# Mutating a minibinder against a radical SAM protein

The target is a radical SAM protein from Enterobacteriaceae.

Target sequence: MTGRQDIVVTNDQIQIIVNHQNSQQPQQLYRNLQRLGLRYVHFIPLLESDGNGVLTADSLCSADWGRFLNSVFDIWVREDIQRISVRIFDETLQHWCERRKYAETPDTTLLSAECQMCSFLRFCRGGCPEHRDSRGRNRLCEGYQAFFNYTSPHMRVMRDLLKQHRSPEELMAMLR

Starting binder: MKRRFSKKALIEELIILLIMGKPDAFRKYSVYEVKGISDEEIRRILREDLQLSEETIDRFVEEIKKNAGEEAEQ

Predicted starting complex, target first:
Amino acid sequence: MTGRQDIVVTNDQIQIIVNHQNSQQPQQLYRNLQRLGLRYVHFIPLLESDGNGVLTADSLCSADWGRFLNSVFDIWVREDIQRISVRIFDETLQHWCERRKYAETPDTTLLSAECQMCSFLRFCRGGCPEHRDSRGRNRLCEGYQAFFNYTSPHMRVMRDLLKQHRSPEELMAMLR
Amino acid sequence: MKRRFSKKALIEELIILLIMGKPDAFRKYSVYEVKGISDEEIRRILREDLQLSEETIDRFVEEIKKNAGEEAEQ
Repeated sequence: MTGRQDIVVTNDQIQIIVNHQNSQQPQQLYRNLQRLGLRYVHFIPLLESDGNGVLTADSLCSADWGRFLNSVFDIWVREDIQRISVRIFDETLQHWCERRKYAETPDTTLLSAECQMCSFLRFCRGGCPEHRDSRGRNRLCEGYQAFFNYTSPHMRVMRDLLKQHRSPEELMAMLR
Repeated sequence: MKRRFSKKALIEELIILLIMGKPDAFRKYSVYEVKGISDEEIRRILREDLQLSEETIDRFVEEIKKNAGEEAEQ
């Protein structure tokens, strides 16, 4: 009985499908990535339904997703800004730096009315379409909100440094 | 997709175990499977099949050998 392949490593990039089990030790996981010299990391949360539409036991719950991301971010923001690319961290910072309206993208108009009024919409953009429920809400919404809330003070400092043509890695020195 | 070469599949699995931090599984798996694969063959697999940089290859080889060497202490 062969399990699904949750980790793909190629070209110094790693893609990790984050599930219930591997989300429980985020610091150990990230420290291992650091030790192995991987420079590009893409975390993909697992949401898997059985034949009745019920999420499997391997699926990641929203609270665990938020805790996973925040635990990894705590290490990354202190040690690895501009040294290791973590895709969701880079994308979130990019969105903090953008001045364009996000509600104008066509895909956001298919989201629930609740999402369209959400102050975090410009960051989450509704998440992966495959992770949305029938009302257009990301099933991991609470986890993403916890992440955006938790990281926003640091992201704003990095944005402000970039606006001044300074490296966001200066934040690492400030946090020592 | 099924792998036809056990050495490549072995190296890939060892990397996964290192990333997941499962030292007991790594030691048991590596004791029986990694013997007989030269450093150069491991490096070739990492370079050609996984397209890793020389820096990353060095770190993986170090970690593989370190964790496999623990079997010799018994």

All structures and outcomes here are computed predictions, and none has been verified by experiment.

## Round 1: Glu63→Phe

The binder's Glu63, in helix 4, lies against target Arg35 and Leu36 and forms a salt bridge with that arginine. Does Glu63→Phe compromise recognition?

Yes, predicted recognition suffers, and the starting binder remains the working design. The variant cannot be placed reliably, but phenylalanine has no charge to pair with the arginine, which probably explains the loss.

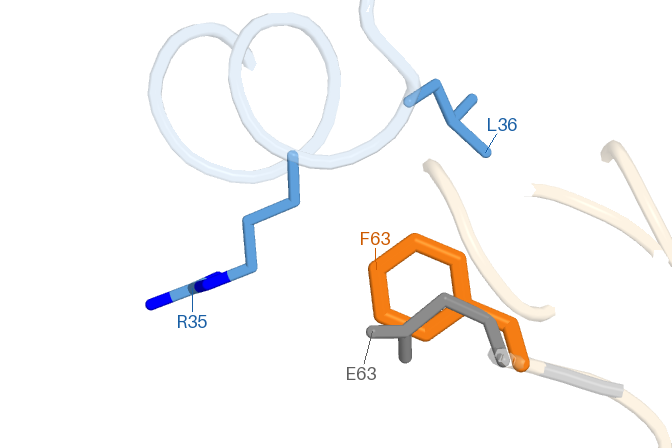
Glu63→Phe beside target Arg35 and Leu36, with the old side chain gray, the new one orange and target residues blue. Throughout, dashed lines are the polar contacts of just the one model drawn; a bond that most other predictions lack is treated as absent in the text.

## Round 2: Leu50→Phe/Arg59→Gln

The backbone of binder Leu50, in helix 3, hydrogen-bonds to target Thr10 and Asn11, while Arg59 in helix 4 rests on target Leu36 and Gly37. Is Leu50→Phe/Arg59→Gln affinity-enhancing, affinity-reducing or neutral?

Affinity-reducing in the model, so the pair is dropped. No dependable structure emerges to show which mutation is responsible.

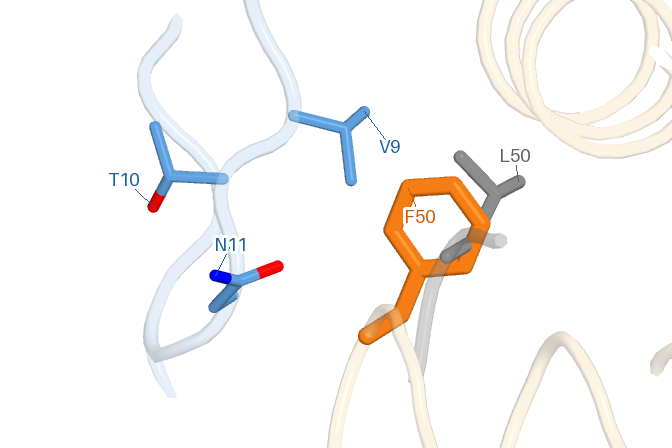
Leu50→Phe near target Val9, Thr10 and Asn11.

## Round 3: Ile15→Lys/Leu18→Lys

In binder helix 1, Ile15 grazes target Val9, and Leu18 meets target Leu36 while its backbone hydrogen-bonds to Asn32. Does Ile15→Lys/Leu18→Lys raise binding?

It doesn't; predicted binding falls sharply. The pose is uncertain, but putting charged side chains against nonpolar target residues is likely to be costly.

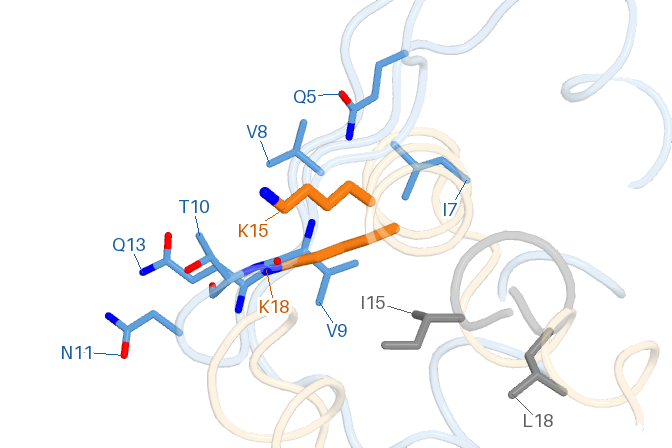
Ile15→Lys/Leu18→Lys overlaid on the earlier pose, near target Ile7, Val9 and Thr10.

## Round 4: Gly21→His/Arg59→Trp

The binder's loop residue Gly21 brushes target Gln28 and Asn32, and its Arg59 leans on target Leu36 and Gly37. Does Gly21→His/Arg59→Trp improve complementarity?

No, modelled binding worsens greatly, with no trustworthy pose. Either bulky ring might crowd the interface, but their effects cannot be separated.

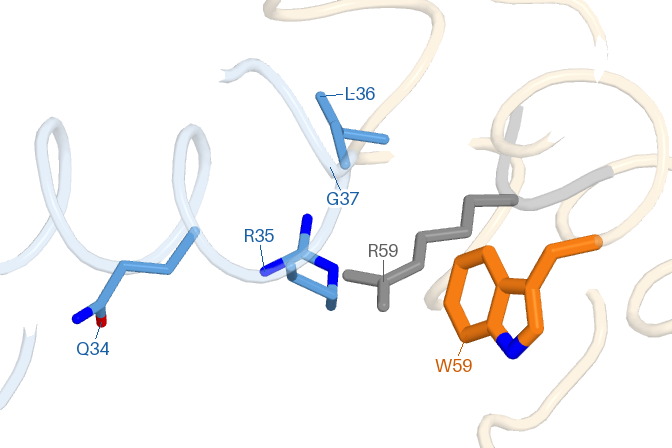
Arg59→Trp overlaid on the earlier pose, beside target Arg35, Leu36 and Gly37.

## Round 5: Ile19→Val/Leu50→Phe

Ile19, in binder helix 1, nestles among target Ile7, Ile14, Leu33 and Leu36, with a backbone hydrogen bond to Asn32. Binder Leu50 bonds through its backbone to target Thr10 and Asn11. Does Ile19→Val/Leu50→Phe leave binding better or worse?

Better, by prediction, and this becomes the working design. Val19 loses target Leu36 but keeps its other partners, Phe50 preserves the backbone bonds, and binder Ile15 settles onto target Val9. The smaller valine may let the helix seat more closely, though either mutation could supply the gain.

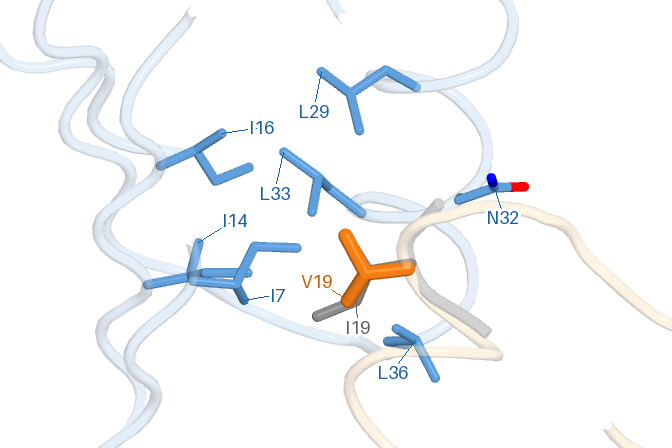
Ile19→Val among target Ile7, Ile14, Leu33 and Leu36.

## Round 6: Arg59→Gly

Binder Arg59 now rests on target Leu36. Does Arg59→Gly count as enhancing, reducing or neutral for affinity?

It reduces computed affinity and is not kept. Gly59 only skims target Arg35 and Leu36. Binder Val19 reaches that leucine, but binder Ile15 slips off target Val9. Glycine probably costs both packing and helix stability.

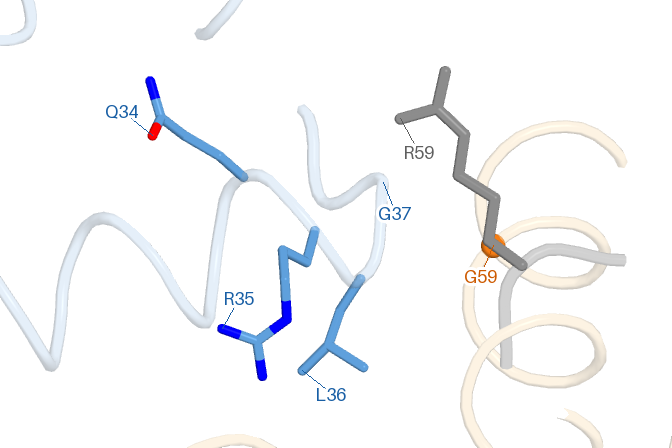
Arg59→Gly beside target Arg35, Leu36 and Gly37.

## Round 7: Val19→Thr

Binder Val19 sits against target Ile7, Ile14 and Leu33. Does Val19→Thr compromise recognition?

Yes, severely in the prediction, and no reliable pose is found. Threonine is nearly valine's shape, so the likely problem is burying a hydroxyl group in a hydrophobic pocket.

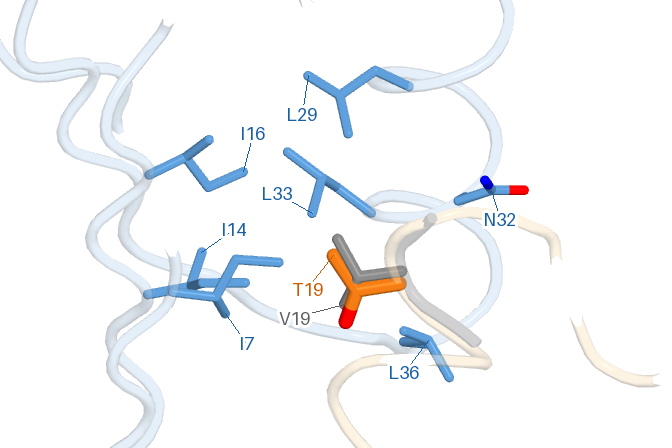
Val19→Thr among target Ile7, Ile14 and Leu33.

## Round 8: Leu18→Ser

Binder Leu18 lies against target Leu36. Is Leu18→Ser affinity-enhancing, affinity-reducing or neutral?

It is predicted to be strongly affinity-reducing. The new contacts are uncertain, but a small polar serine is unlikely to replace the packing between two leucines.

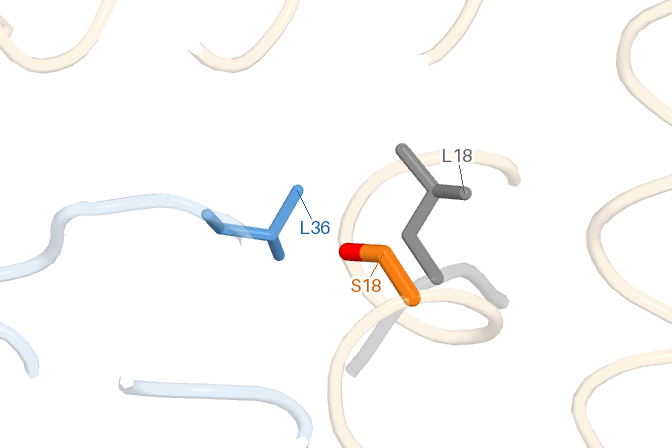
Leu18→Ser next to target Leu36.

## Round 9: Gln51→His/Leu52→Asn

Binder loop residues Gln51 and Leu52 lightly touch target Thr10, Asn11 and Asp12, with the leucine also grazing Val9. Does Gln51→His/Leu52→Asn raise binding?

It doesn't; expected binding drops steeply. His51 stays peripheral, Asn52 hydrogen-bonds to the backbone of target Asn11 and Asp12, and binder Phe60 gains contact with target Val9. These added contacts do not explain the decline.

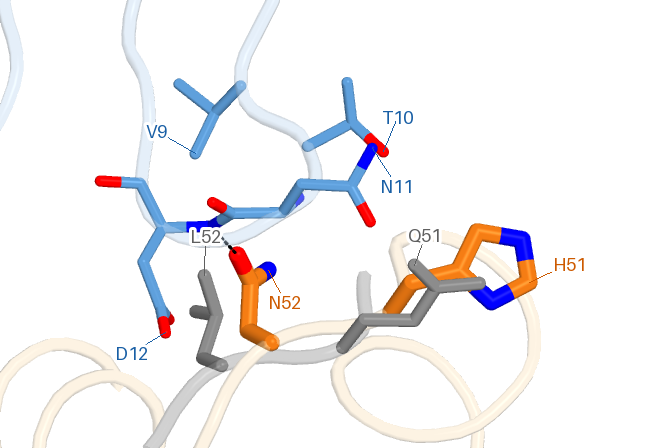
Gln51→His/Leu52→Asn along target Val9, Thr10, Asn11 and Asp12.

## Round 10: Val19→Arg/Gln51→Lys

Binder Val19 occupies the pocket of target Ile7, Ile14 and Leu33, while binder Gln51 skirts the target's Thr10–Asp12 stretch. Does Val19→Arg/Gln51→Lys improve complementarity?

No, predicted binding is far worse, and the pose is unresolved. A long, charged arginine in that pocket is the likelier cause, although the lysine may contribute.

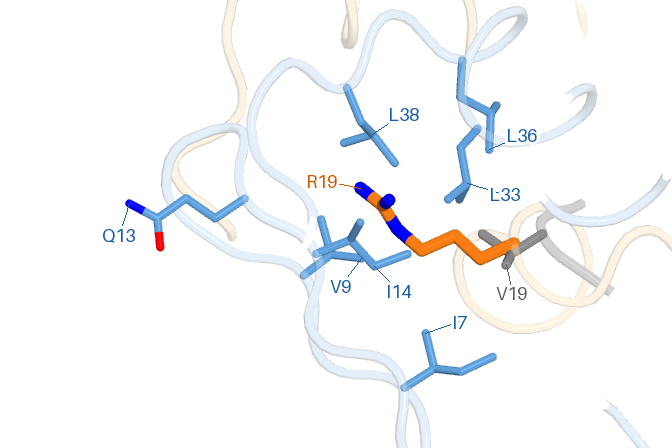
Val19→Arg overlaid on the earlier pose, among target Ile7, Ile14, Leu33 and Leu38.

## Round 11: Val19→Leu/Gln51→Gly

Again, binder Val19 starts in the hydrophobic pocket and Gln51 at the interface's edge. Does Val19→Leu/Gln51→Gly bind better or worse than the working design?

Much worse in the model, with no convincing placement. Leucine may fit poorly where the β-branched valine and isoleucine are accepted, or glycine may loosen the binder's loop.

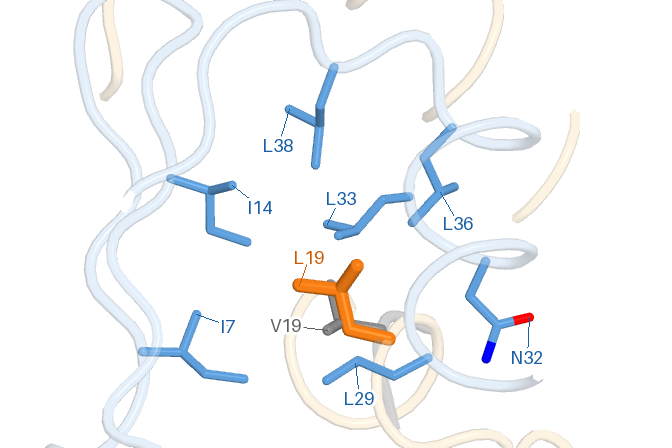
Val19→Leu among target Ile7, Ile14, Leu33 and Leu36.

## Round 12: Arg59→Tyr

Binder Arg59 leans on target Leu36. Does Arg59→Tyr enhance affinity, reduce it or leave it alone?

It reduces predicted affinity greatly and leaves the pose in doubt. A rigid ring may be unable to lie along this surface as arginine's flexible chain does.

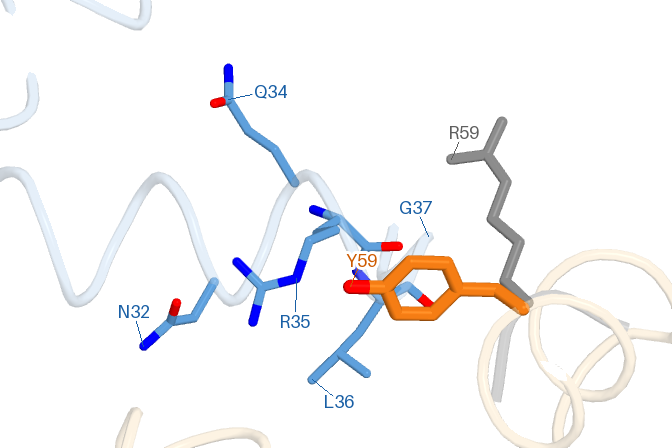
Arg59→Tyr overlaid on the earlier pose, near target Arg35, Leu36 and Gly37.

## Round 13: Gln51→Asn/Phe60→Asp

Binder Gln51 brushes the target's Thr10–Asp12 stretch, and Phe60, in binder helix 4, covers target Leu36 and Leu38. Does Gln51→Asn/Phe60→Asp compromise recognition?

Yes, modelled recognition is badly compromised. No firm pose emerges, and neither mutation is tested alone, but a carboxylate probably suits those leucines poorly.

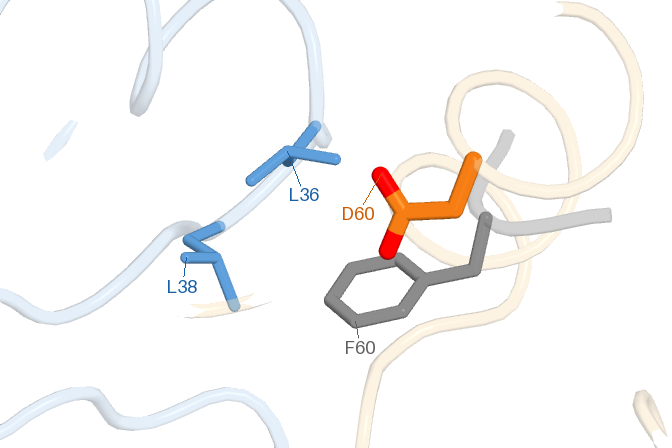
Phe60→Asp overlaid on the earlier pose, facing target Leu36 and Leu38.

## Round 14: Gly21→Pro

Binder Gly21, in the loop after helix 1, makes only glancing contact with target Gln28 and Asn32. Is Gly21→Pro affinity-enhancing, affinity-reducing or neutral?

Affinity-enhancing, as computed, and it joins the working design. Pro21 fits against target Gln25, Gln28 and Leu29. Binder Lys22 reaches target Gln25, and the binder's Leu18 backbone and Gln51 hydrogen-bond to target Asn32 and Thr10, respectively, although binder Ile15 leaves target Val9. Proline plausibly adds packing surface while stiffening the loop.

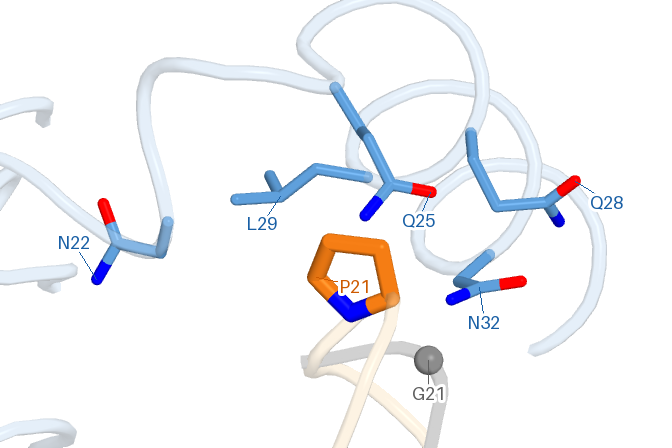
Gly21→Pro near target Gln25, Gln28 and Leu29, with the old binder overlaid on the new pose.

## Round 15: Leu17→Ala/Met20→Leu/Thr56→Val

In the binder, Leu17 of helix 1 has no steady target contact, loop residue Met20 touches target Ile7 and Asn22, and Thr56 of helix 4 contacts and hydrogen-bonds to target Asp12. Does Leu17→Ala/Met20→Leu/Thr56→Val raise binding?

It does in the prediction, and all three are carried forward. Ala17 stays off the interface, Leu20 retains only target Ile7, and Val56 touches target Asp12 without the hydrogen bond. Binder Ile15 regains target Val9, while binder Gln51 loses its bond to target Thr10. The contacts offer no clear explanation, and no single mutation can be credited.

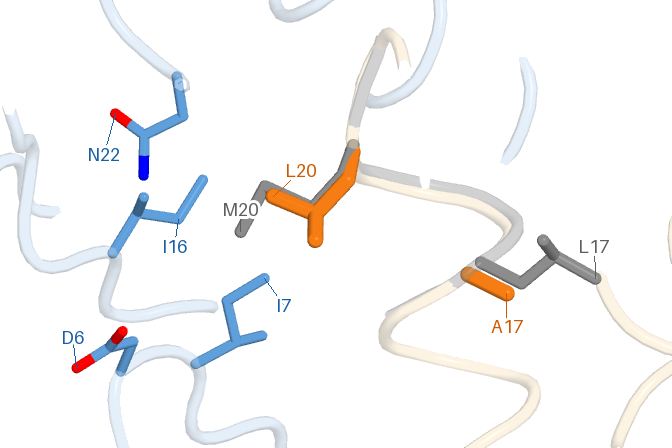
Leu17→Ala/Met20→Leu with target Asp6, Ile7, Ile16 and Asn22.

## Round 16: Pro21→Ile

Binder Pro21 presses against target Gln25, Gln28 and Leu29. Does Pro21→Ile improve complementarity?

No, expected binding worsens, so proline stays. Ile21 touches the same residues and binder Val56 gains target Gly37, but binder Ile15 loses target Val9. This suggests that proline's backbone restraint matters beyond its contacts.

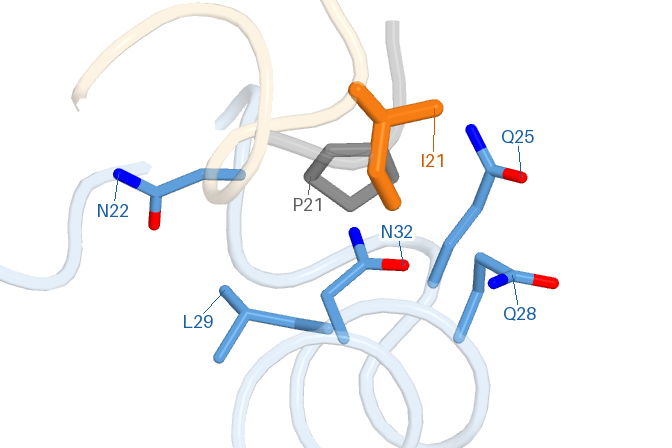
Pro21→Ile against target Gln25, Gln28 and Leu29.

## Round 17: Glu55→Trp/Val56→Lys

In binder helix 4, Glu55 makes no lasting target contact and Val56 rests on target Asp12. Does Glu55→Trp/Val56→Lys leave binding better or worse?

Far worse, the model predicts. Trp55 grazes target Gly37. Lys56 touches target Asp12 and Gly37, hydrogen-bonding to the glycine's backbone, but comes close to target Arg39. Binder Gln51 regains its bond to target Thr10, and binder Ile15 loses target Val9. Repulsion between the positive charges may outweigh the new bonds, though tryptophan could share the blame.

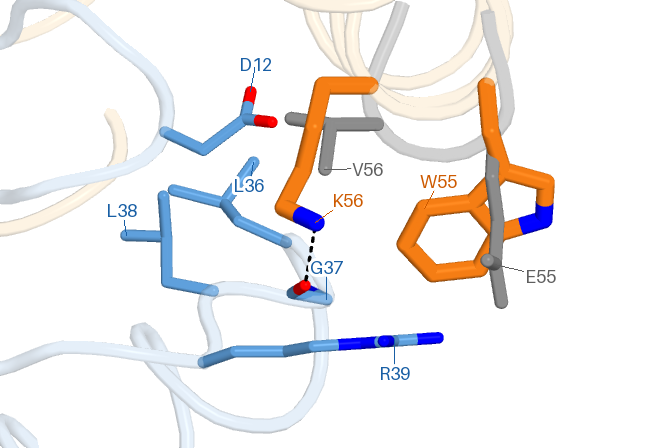
Glu55→Trp/Val56→Lys near target Asp12, Gly37 and Arg39.

## The resulting design

The best design carries Leu17→Ala/Ile19→Val/Met20→Leu/Gly21→Pro/Leu50→Phe/Thr56→Val. It is predicted to bind far better than the start, with a confidently modelled interface.

Final binder: MKRRFSKKALIEELIIALVLPKPDAFRKYSVYEVKGISDEEIRRILREDFQLSEEVIDRFVEEIKKNAGEEAEQ

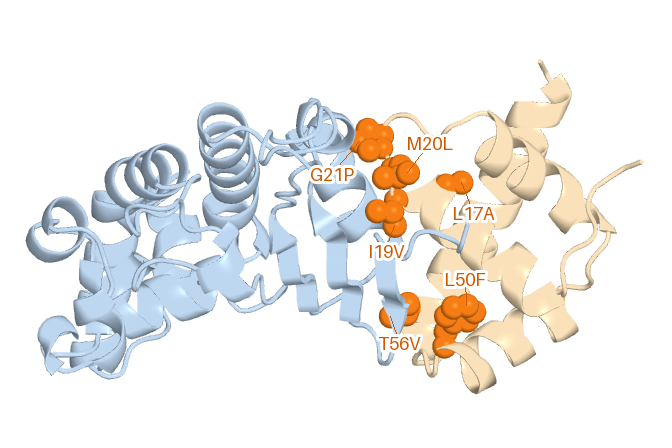
The final complex, with the target pale blue, the binder pale orange and the mutated side chains as orange spheres.

## What does this target want from a binder?

The predictions favor a hydrophobic center. Binder position 19 suits a compact, nonpolar, β-branched residue against target Ile7, Ile14 and Leu33. Binder Leu18 and Phe60 cover target Leu36, while binder Ile15, Ile16 and Leu20 line the target strand bearing Ile7 and Val9. Proline is preferred at binder position 21, facing target Gln25, Gln28 and Leu29.

Around this center, the favored design keeps binder Glu63 paired with target Arg35 and binder Arg59 lying on target Leu36. The binder's Phe50 backbone and Ser53 hydrogen-bond to the target's Thr10–Asp12 stretch.

The predictions disfavor polar residues at binder positions 18 and 19, glycine or an aromatic ring at 59, and phenylalanine in place of the acid at 63. Paired mutations also caution, less directly, against asparagine at 52, lysine at 56 and aspartate at 60. Extra hydrogen bonds alone do not guarantee better predicted binding.